How does a small helical protein hold on to a surface that is oily in some places and charged in others? The site in question, on a DUF7683 domain-containing protein from Pseudomonas, combines strands bearing aromatic and aliphatic side chains with loops that offer acidic groups and exposed backbone. A binder has to cover the nonpolar parts while leaving the polar ones with partners or with water.

Target sequence: MNHIIFAFDKETEALGFEVHIPAMKIEELRIIMGWKDPEDEIYGYDLDAFQIEKLQLMLKNDFYDPQYLFQVVGHSD

Starting design, a 92-residue minibinder: SIEEELRKLHEDFLEEMVKDVIKHYSKLYGVPEEKVKKIVEEIMKKLSKYLSPEIVDAVIATGDRNAVITAVAAFMSLVQRHLRKALKAMQQ

Modelled complex:
Amino acid sequence: MNHIIFAFDKETEALGFEVHIPAMKIEELRIIMGWKDPEDEIYGYDLDAFQIEKLQLMLKNDFYDPQYLFQVVGHSD
Amino acid sequence: SIEEELRKLHEDFLEEMVKDVIKHYSKLYGVPEEKVKKIVEEIMKKLSKYLSPEIVDAVIATGDRNAVITAVAAFMSLVQRHLRKALKAMQQ
């Protein structure tokens, strides 16, 4: 299971950039997202400011930009 | 060829994600799958510019399997966002 953070432009909805989440971070990701069941991890979720702050700390990456809406999505290869 | 393989991957993965999204949100919101499918189709039509033939061709031209998967995932993430809004509006 792989997870990606997508940044969509607020005005146009065009994809601006993406931030990949290392698979080894899955346990911390589950805590941040509040996922209770494995099924919850498969789909897309809008990220709020608290979740973004936690994800930036987890990834050591200051990706936040108020021009964008952020979503996390899971997929399998 | 690699291009033919990646085009099939794109088509198959998109089709599979659409089916999975319909089943998931139908269960989550208690809405019949046929109704969710209709809504998803309308949303995908409205968002078609974000996965246009030109974009698909450019992604496939990279030769990168992960780029193809990521493009489909990004498009379907946007579709899901619109679907959640539509289904929440139906719940009162």

Every structure and outcome here is computed, with the interface assessed in a model, and nothing is measured. Each variant makes one edit to the current lead, which at first is the starting design.

## Variant 1: A73L

Ala73, in the binder's fourth helix, rests against the target's Phe6. Is the A73L variant worth pursuing for binding?

Prediction: Yes, it binds better. Leu73 keeps the Phe6 contact and also reaches the target's Val73 and His75. The larger nonpolar side chain probably covers strand surface that alanine leaves open. This variant becomes the current lead.

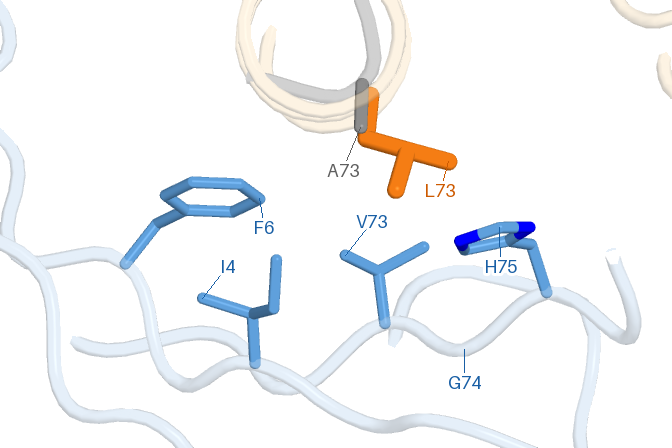
A73L with the old side chain in gray, the new one in orange, and target residues including Phe6, Val73 and His75 in blue. Each close-up shows one of several predicted models, with close polar atoms joined by dashes; a bond that most other predictions lack is treated as absent in the text.

## Variant 2: F13L

Phe13, in the binder's first helix, leans on the target's His75. Does F13L make the binder hold the target more tightly?

Prediction: No, binding stays about the same. Leu13 has no consistent target contact, and the binder's Leu78 loses touch with the target's Glu13. Neither contact seems to contribute much. The lead keeps Phe13.

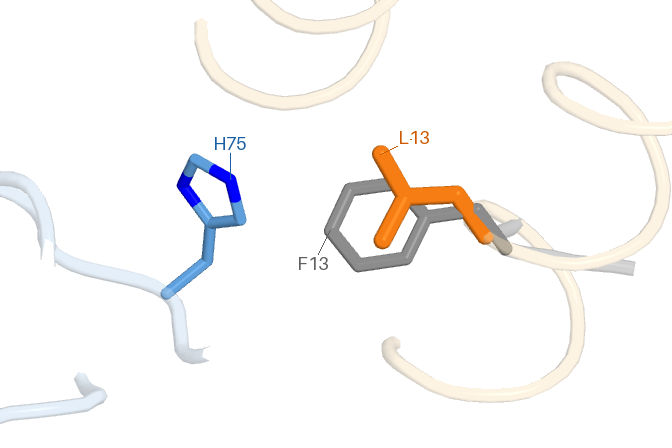
F13L beside the target's His75.

## Variant 3: Y50H

Tyr50, in the binder's second helix, hydrogen-bonds to the backbone of the target's Thr12 and lies against Glu13 and Ala14. Would you rate Y50H as positive, negative or null for affinity?

Prediction: Positive, most likely. His50 makes the same contacts, while the binder's Arg81 slips away from the target's Leu69, so the contacts do not explain the gain. A smaller polar ring may simply suit this acidic loop. Y50H is carried forward.

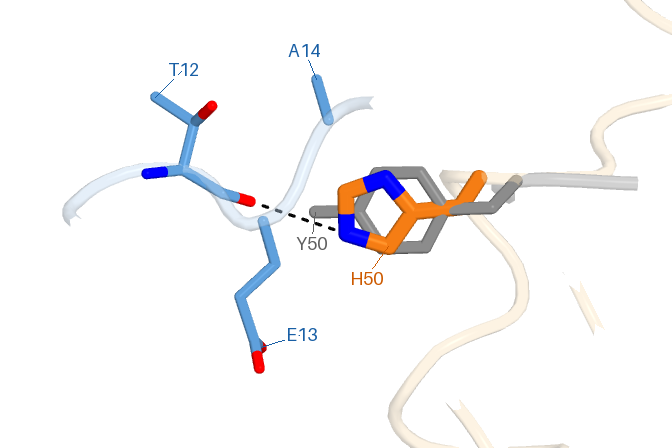
Y50H with the target's Thr12, Glu13 and Ala14.

## Variant 4: A74W

The binder's Ala74, in the fourth helix, touches the target's Phe6. True or false: compared with the current lead, A74W changes binding very little.

Prediction: False; binding deteriorates sharply. Trp74 touches the target's Phe6, Phe8, Ala14 and Leu15, but its neighbors pay. The binder's His50 loses its hydrogen bond to Thr12, and Ser77 leaves Phe8 and trades its side-chain bond to Gln71 for a backbone one. The bulky ring probably pushes the helix out of its seat, and the edit is dropped.

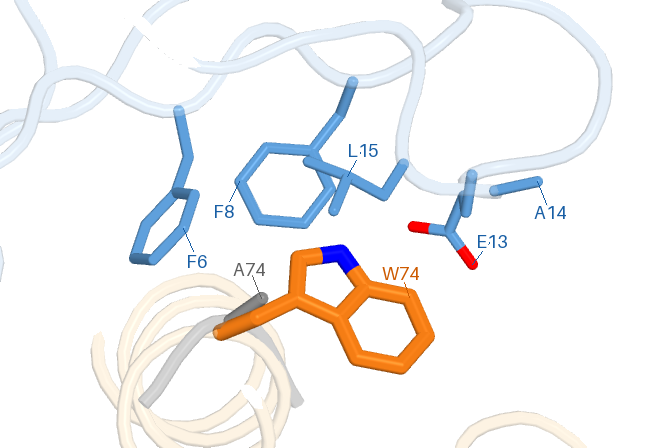
A74W among the target's Phe6, Phe8, Ala14 and Leu15.

## Variant 5: T70K

Thr70, a turn earlier on the same binder helix, also sits on the target's Phe6. Is T70K worth pursuing?

Prediction: Not for binding, which is essentially unchanged. Lys70 gives up Phe6, lies along the target's Ile4 and Glu18, and forms a salt bridge with Glu18. The new contacts may only repay the lost one, since salt bridges near water often add little. Thr70 stays.

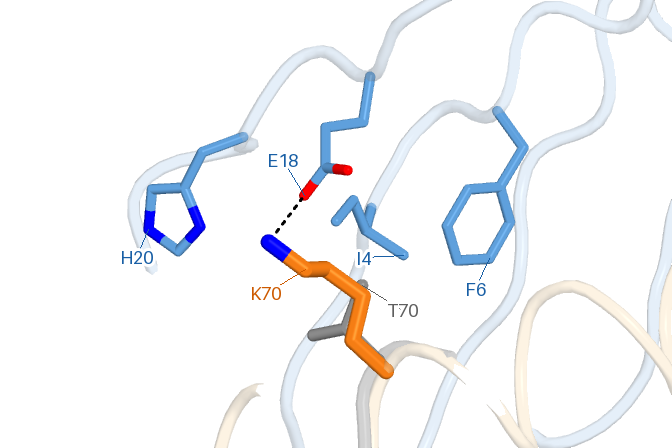
T70K with the target's Ile4, Phe6 and Glu18.

## Variant 6: L47V

Leu47, in the binder's second helix, only grazes the target's Glu13. Does L47V improve binding?

Prediction: No, binding stays about the same. Val47 brushes Glu13 just as lightly, which suggests that the position is too peripheral for this trim to matter. The lead is unchanged.

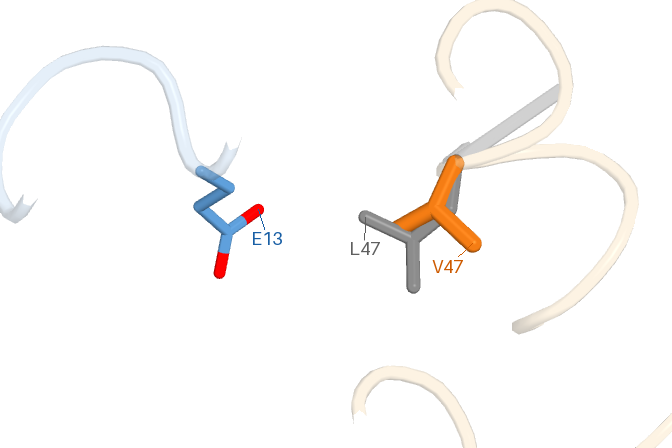
L47V near the target's Glu13.

## Variant 7: L73D

In the current lead, the binder's Leu73 lies against the target's Phe6 and His75. Is L73D positive, negative or null for affinity?

Prediction: Negative, most likely. Asp73 touches the same residues, so the difference probably lies in chemistry. A carboxylate pressed against an aromatic surface gives up water and gets little in return. Leucine is retained.

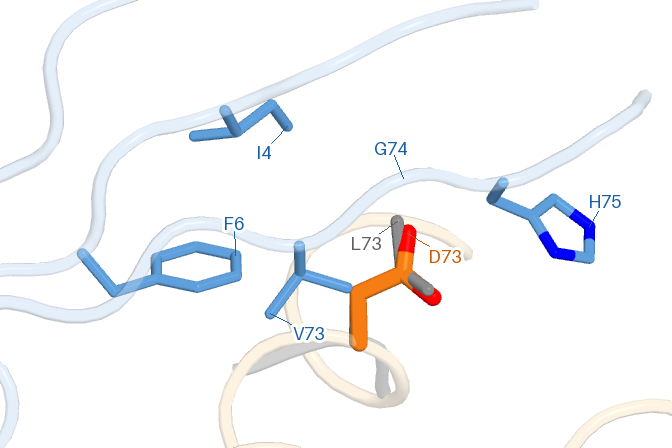
L73D with the target's Phe6, Val73 and His75.

## Variant 8: A61K

Ala61, in the binder's third helix, has no lasting contact with the target. True or false: A61K leaves binding much as it is.

Prediction: True. Lys61 finds no partner either, and an added positive charge this far from the site appears to do little. The edit is not kept.

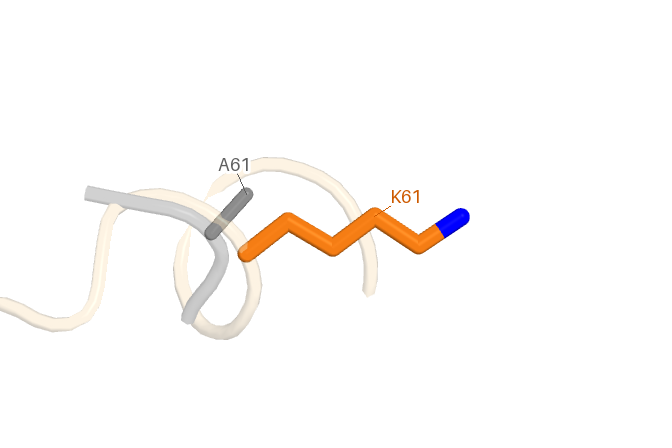
A61K, with no target residue close enough to be drawn.

## Variant 9: L78N

Leu78, in the binder's fourth helix, nestles against the target's Phe8 and Glu13. Is the L78N variant worth pursuing?

Prediction: No, it binds far worse. Asn78 still touches Phe8 and hydrogen-bonds to the Glu13 backbone, while the binder's Arg81 switches its salt bridge from the target's Asp46 to Glu13. A short polar side chain probably covers Phe8 poorly, and losing the Asp46 pairing may add to the cost. Leu78 stays.

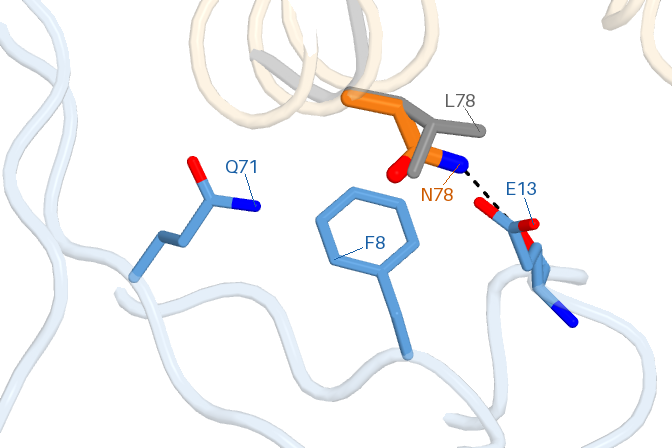
L78N with the target's Phe8, Glu13 and Gln71.

## Variant 10: A74Q

The binder's Ala74 has its methyl group against the target's Phe6. Does A74Q make the binder bind better?

Prediction: No, it binds much worse. Gln74 reaches the target's Phe6, Phe8 and Leu15. The binder's Ser77 gains a backbone hydrogen bond to Gln71, but Leu78 loses contact with Glu13. Crowding is again the likely cause, here with the extra burden of a polar amide among oily residues. The lead keeps alanine.

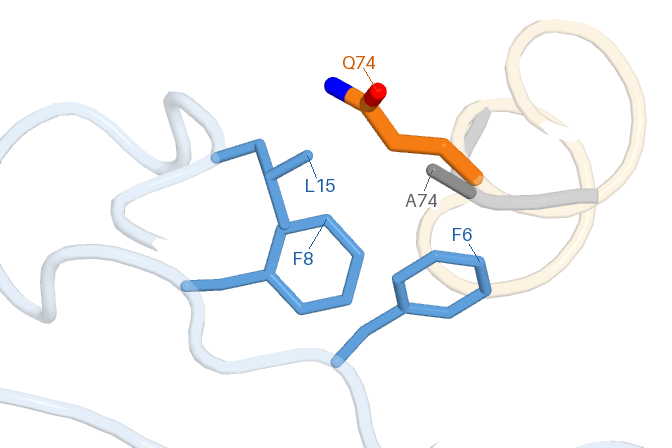
A74Q among the target's Phe6, Phe8 and Leu15.

## Variant 11: L78A

The binder's Leu78 spans the target's Phe8 and Glu13. How would you rate L78A for affinity: positive, negative or null?

Prediction: Strongly negative, most likely. The model cannot place this variant on the target with confidence, so there are no new contacts to interpret. Alanine is presumably too short to cover Phe8, and the edit is set aside.

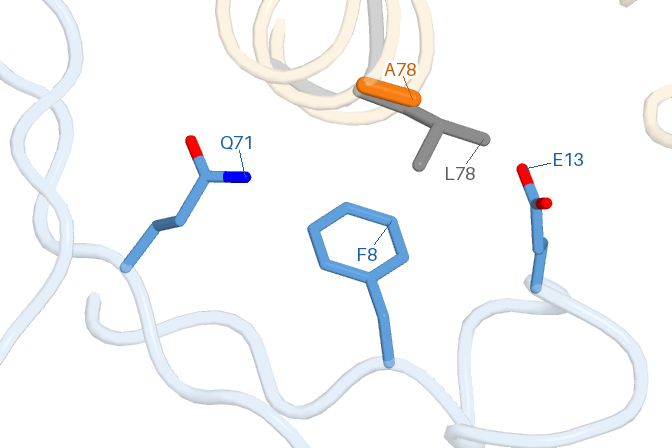
L78A with the target's Phe8, Glu13 and Gln71.

## Variant 12: L78R

Here a long, charged side chain replaces the binder's Leu78 beside the target's Phe8 and Glu13. True or false: L78R changes binding very little.

Prediction: True. Arg78 lies on Phe8 and hydrogen-bonds to the Glu13 backbone. Elsewhere in the binder, Ala74 picks up Phe8, Arg81 adds a salt bridge to Glu13 without losing Asp46, and His50 leaves Ala14. Arginine's hydrocarbon stem can probably stand in for leucine in a way that asparagine and alanine cannot. With no gain, the lead keeps Leu78.

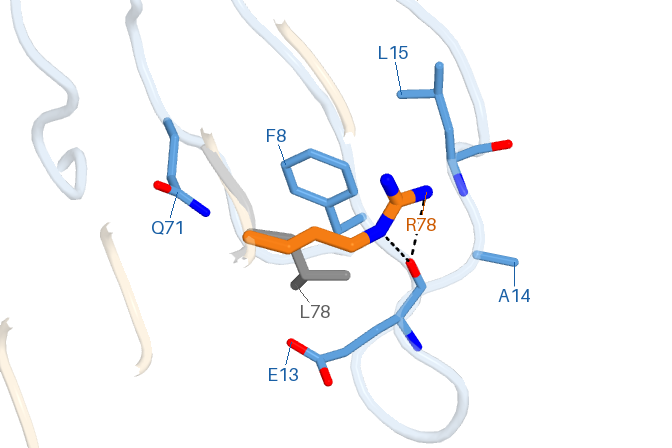
L78R with the target's Phe8, Glu13, Ala14 and Leu15.

## Variant 13: I69V

Ile69, in the binder's fourth helix, rests on the target's His75. Is I69V worth pursuing for binding?

Prediction: Not for binding, which hardly moves. Val69 still reaches His75, so isoleucine's extra carbon seems dispensable. The current lead stands.

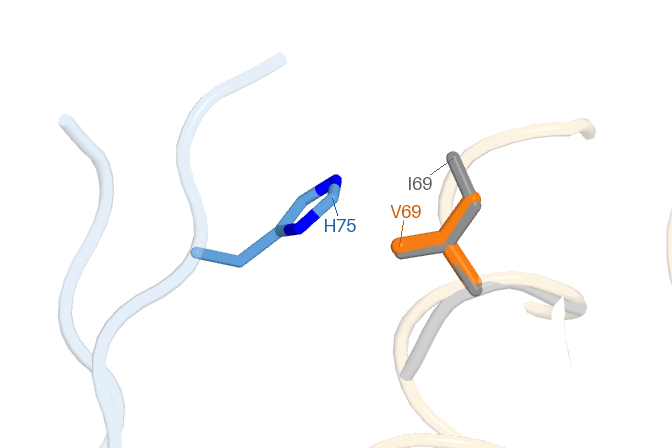
I69V beside the target's His75.

## Variant 14: Q80E

Gln80, farther along that binder helix, hydrogen-bonds to the backbone of the target's Gly44. Does Q80E strengthen binding?

Prediction: Yes, binding goes up. Glu80 keeps a hydrogen bond to the Gly44 backbone and also settles against the target's Tyr43. A carboxylate can be a strong acceptor for a backbone NH, which, together with the added packing, may explain the gain. Q80E joins the lead.

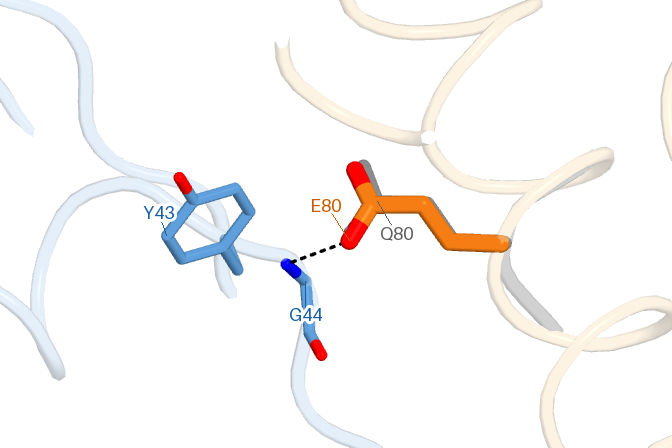
Q80E with the target's Tyr43 and Gly44.

## Variant 15: A74L

In the current lead, the binder's Ala74 touches both Phe6 and Phe8 of the target. Rate A74L as positive, negative or null for affinity.

Prediction: Strongly negative, most likely. Leu74 adds the target's Leu15, and the binder's Leu73 meets the target's Val73. However, His50 loses both Thr12 and Ala14, and Ser77 swaps its side-chain bond to Gln71 for a backbone one. Aromatic, polar and aliphatic replacements all fare badly here, which points to size as the problem. Ala74 remains.

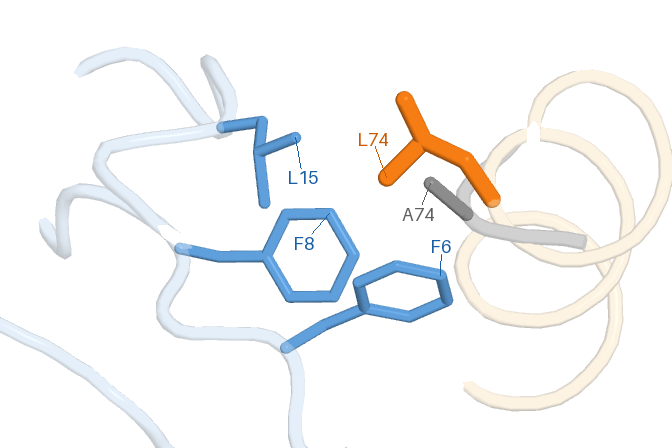
A74L among the target's Phe6, Phe8 and Leu15.

## Variant 16: S77Y

Ser77, in the binder's fourth helix, sits on the target's Phe8 and hydrogen-bonds to Gln71. True or false: S77Y makes little difference to binding.

Prediction: False; binding deteriorates severely. No reliable bound arrangement emerges, so the cause can only be inferred. A tyrosine ring probably cannot fit where serine lies close to the target's strands. Serine is kept.

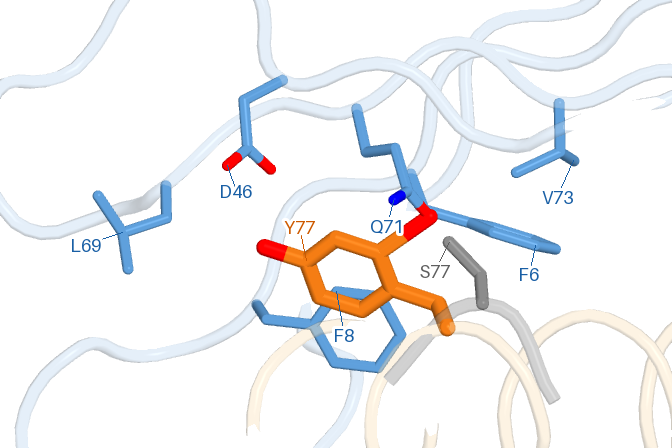
S77Y with target residues including Phe8, Gln71 and Val73.

## Variant 17: L73A

The binder's Leu73 covers the target's Phe6 and His75, and L73A restores the starting residue. Is this variant worth pursuing?

Prediction: No, it binds worse. Ala73 touches only Phe6, and a new contact between the binder's Ile69 and the target's Asp77 does not make up the difference. Leucine's nonpolar reach evidently still helps alongside the edits made since, so it stays.

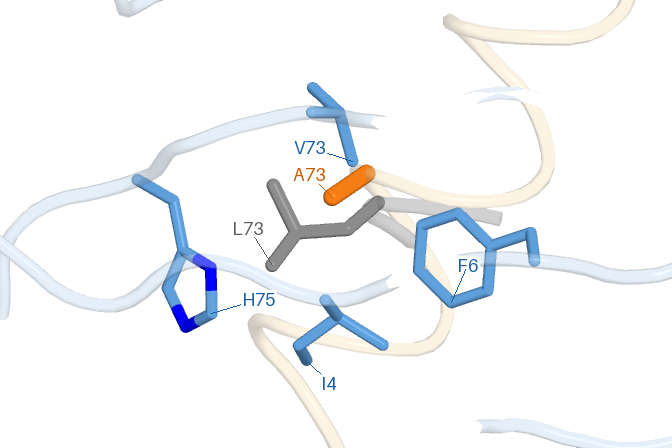
L73A with the target's Phe6, Val73 and His75.

## Variant 18: M17K

Met17, in the binder's first helix, makes no persistent contact with the target. Does M17K make the binder bind better?

Prediction: Yes, binding goes up by a wide margin. Lys17 hydrogen-bonds to the backbone of the target's Ile42, and the binder's Ser77 gains a backbone bond to Gln71. Lysine's amino group can donate to an exposed carbonyl, as methionine cannot, and this extra anchor may help seat the whole binder. This variant becomes the current lead.

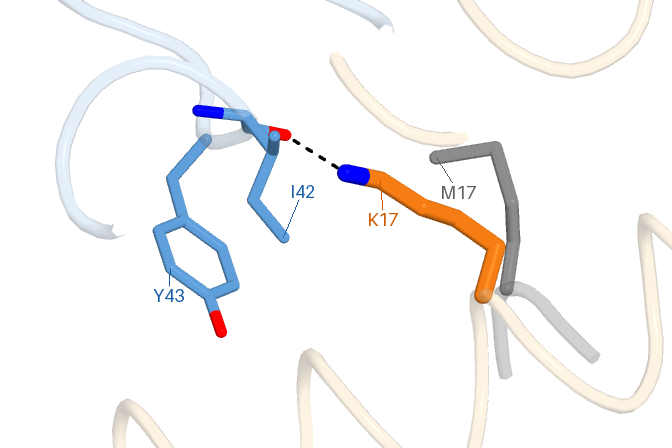
M17K with the target's Ile42 and Tyr43.

## Variant 19: L47Q

The binder's Leu47 makes only glancing contact with the target's Glu13. Is L47Q positive, negative or null for affinity?

Prediction: Null, most likely. Gln47 forms a hydrogen bond with Glu13, while the binder's Ser77 loses its side-chain bond to Gln71. The two changes may cancel, or this outlying position may simply matter little, as valine also suggests. Leu47 stays.

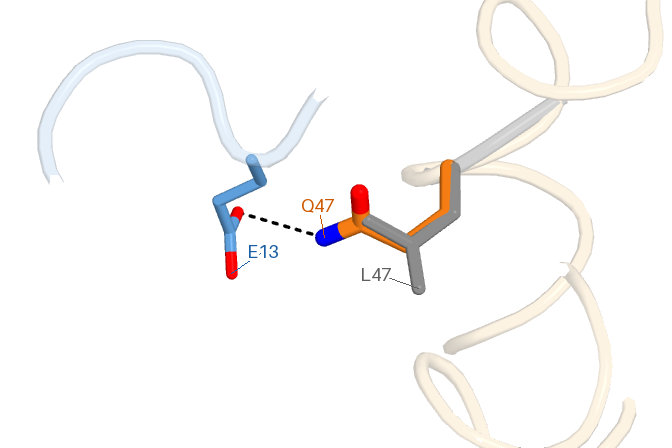
L47Q near the target's Glu13.

## The resulting design

The best design overall carries M17K, Y50H, A73L and Q80E. It is predicted to bind far better than the starting design, and its interface is modelled with confidence.

Final sequence: SIEEELRKLHEDFLEEKVKDVIKHYSKLYGVPEEKVKKIVEEIMKKLSKHLSPEIVDAVIATGDRNAVITAVLAFMSLVERHLRKALKAMQQ

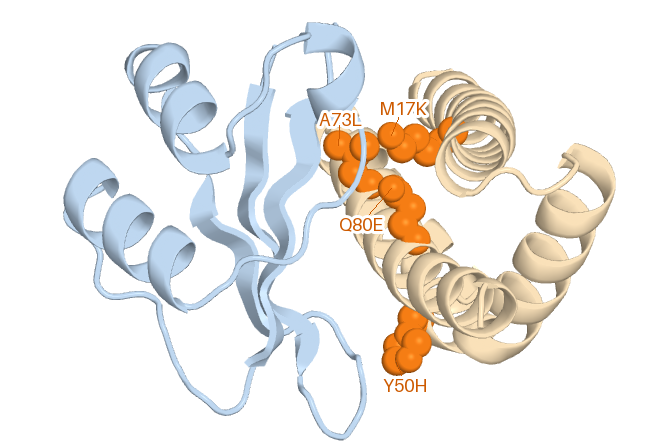
The final complex, with the target in pale blue, the binder in pale orange, and side chains that differ from the start as orange spheres.

## What this target wants

The predictions favor a helix fitted closely over the target's Phe6 and Phe8, with side-chain size matched to each spot. Binder position 73 does best with nonpolar leucine, which reaches Phe6, Val73 and His75. Position 78 needs enough hydrocarbon length to cover Phe8, supplied by leucine or arginine. Between them, small residues are favored: alanine at 74, and serine at 77, where it bonds to the target's Gln71.

Around this core, the models favor polar side chains that meet the target's backbone: Lys17 at Ile42, Glu80 at Gly44 and His50 at Thr12. The binder's Arg81 and Arg84 also pair with the target's Asp46, though neither is tested by an edit. The substitutions tried at binder positions 13, 47, 61, 69 and 70 make little predicted difference.

The changes to avoid, according to the predictions, are added bulk at 74 or 77, alanine or aspartate at 73, and a short side chain at 78. Touching more of the target is not enough when the new side chain disturbs the fit of its neighbors.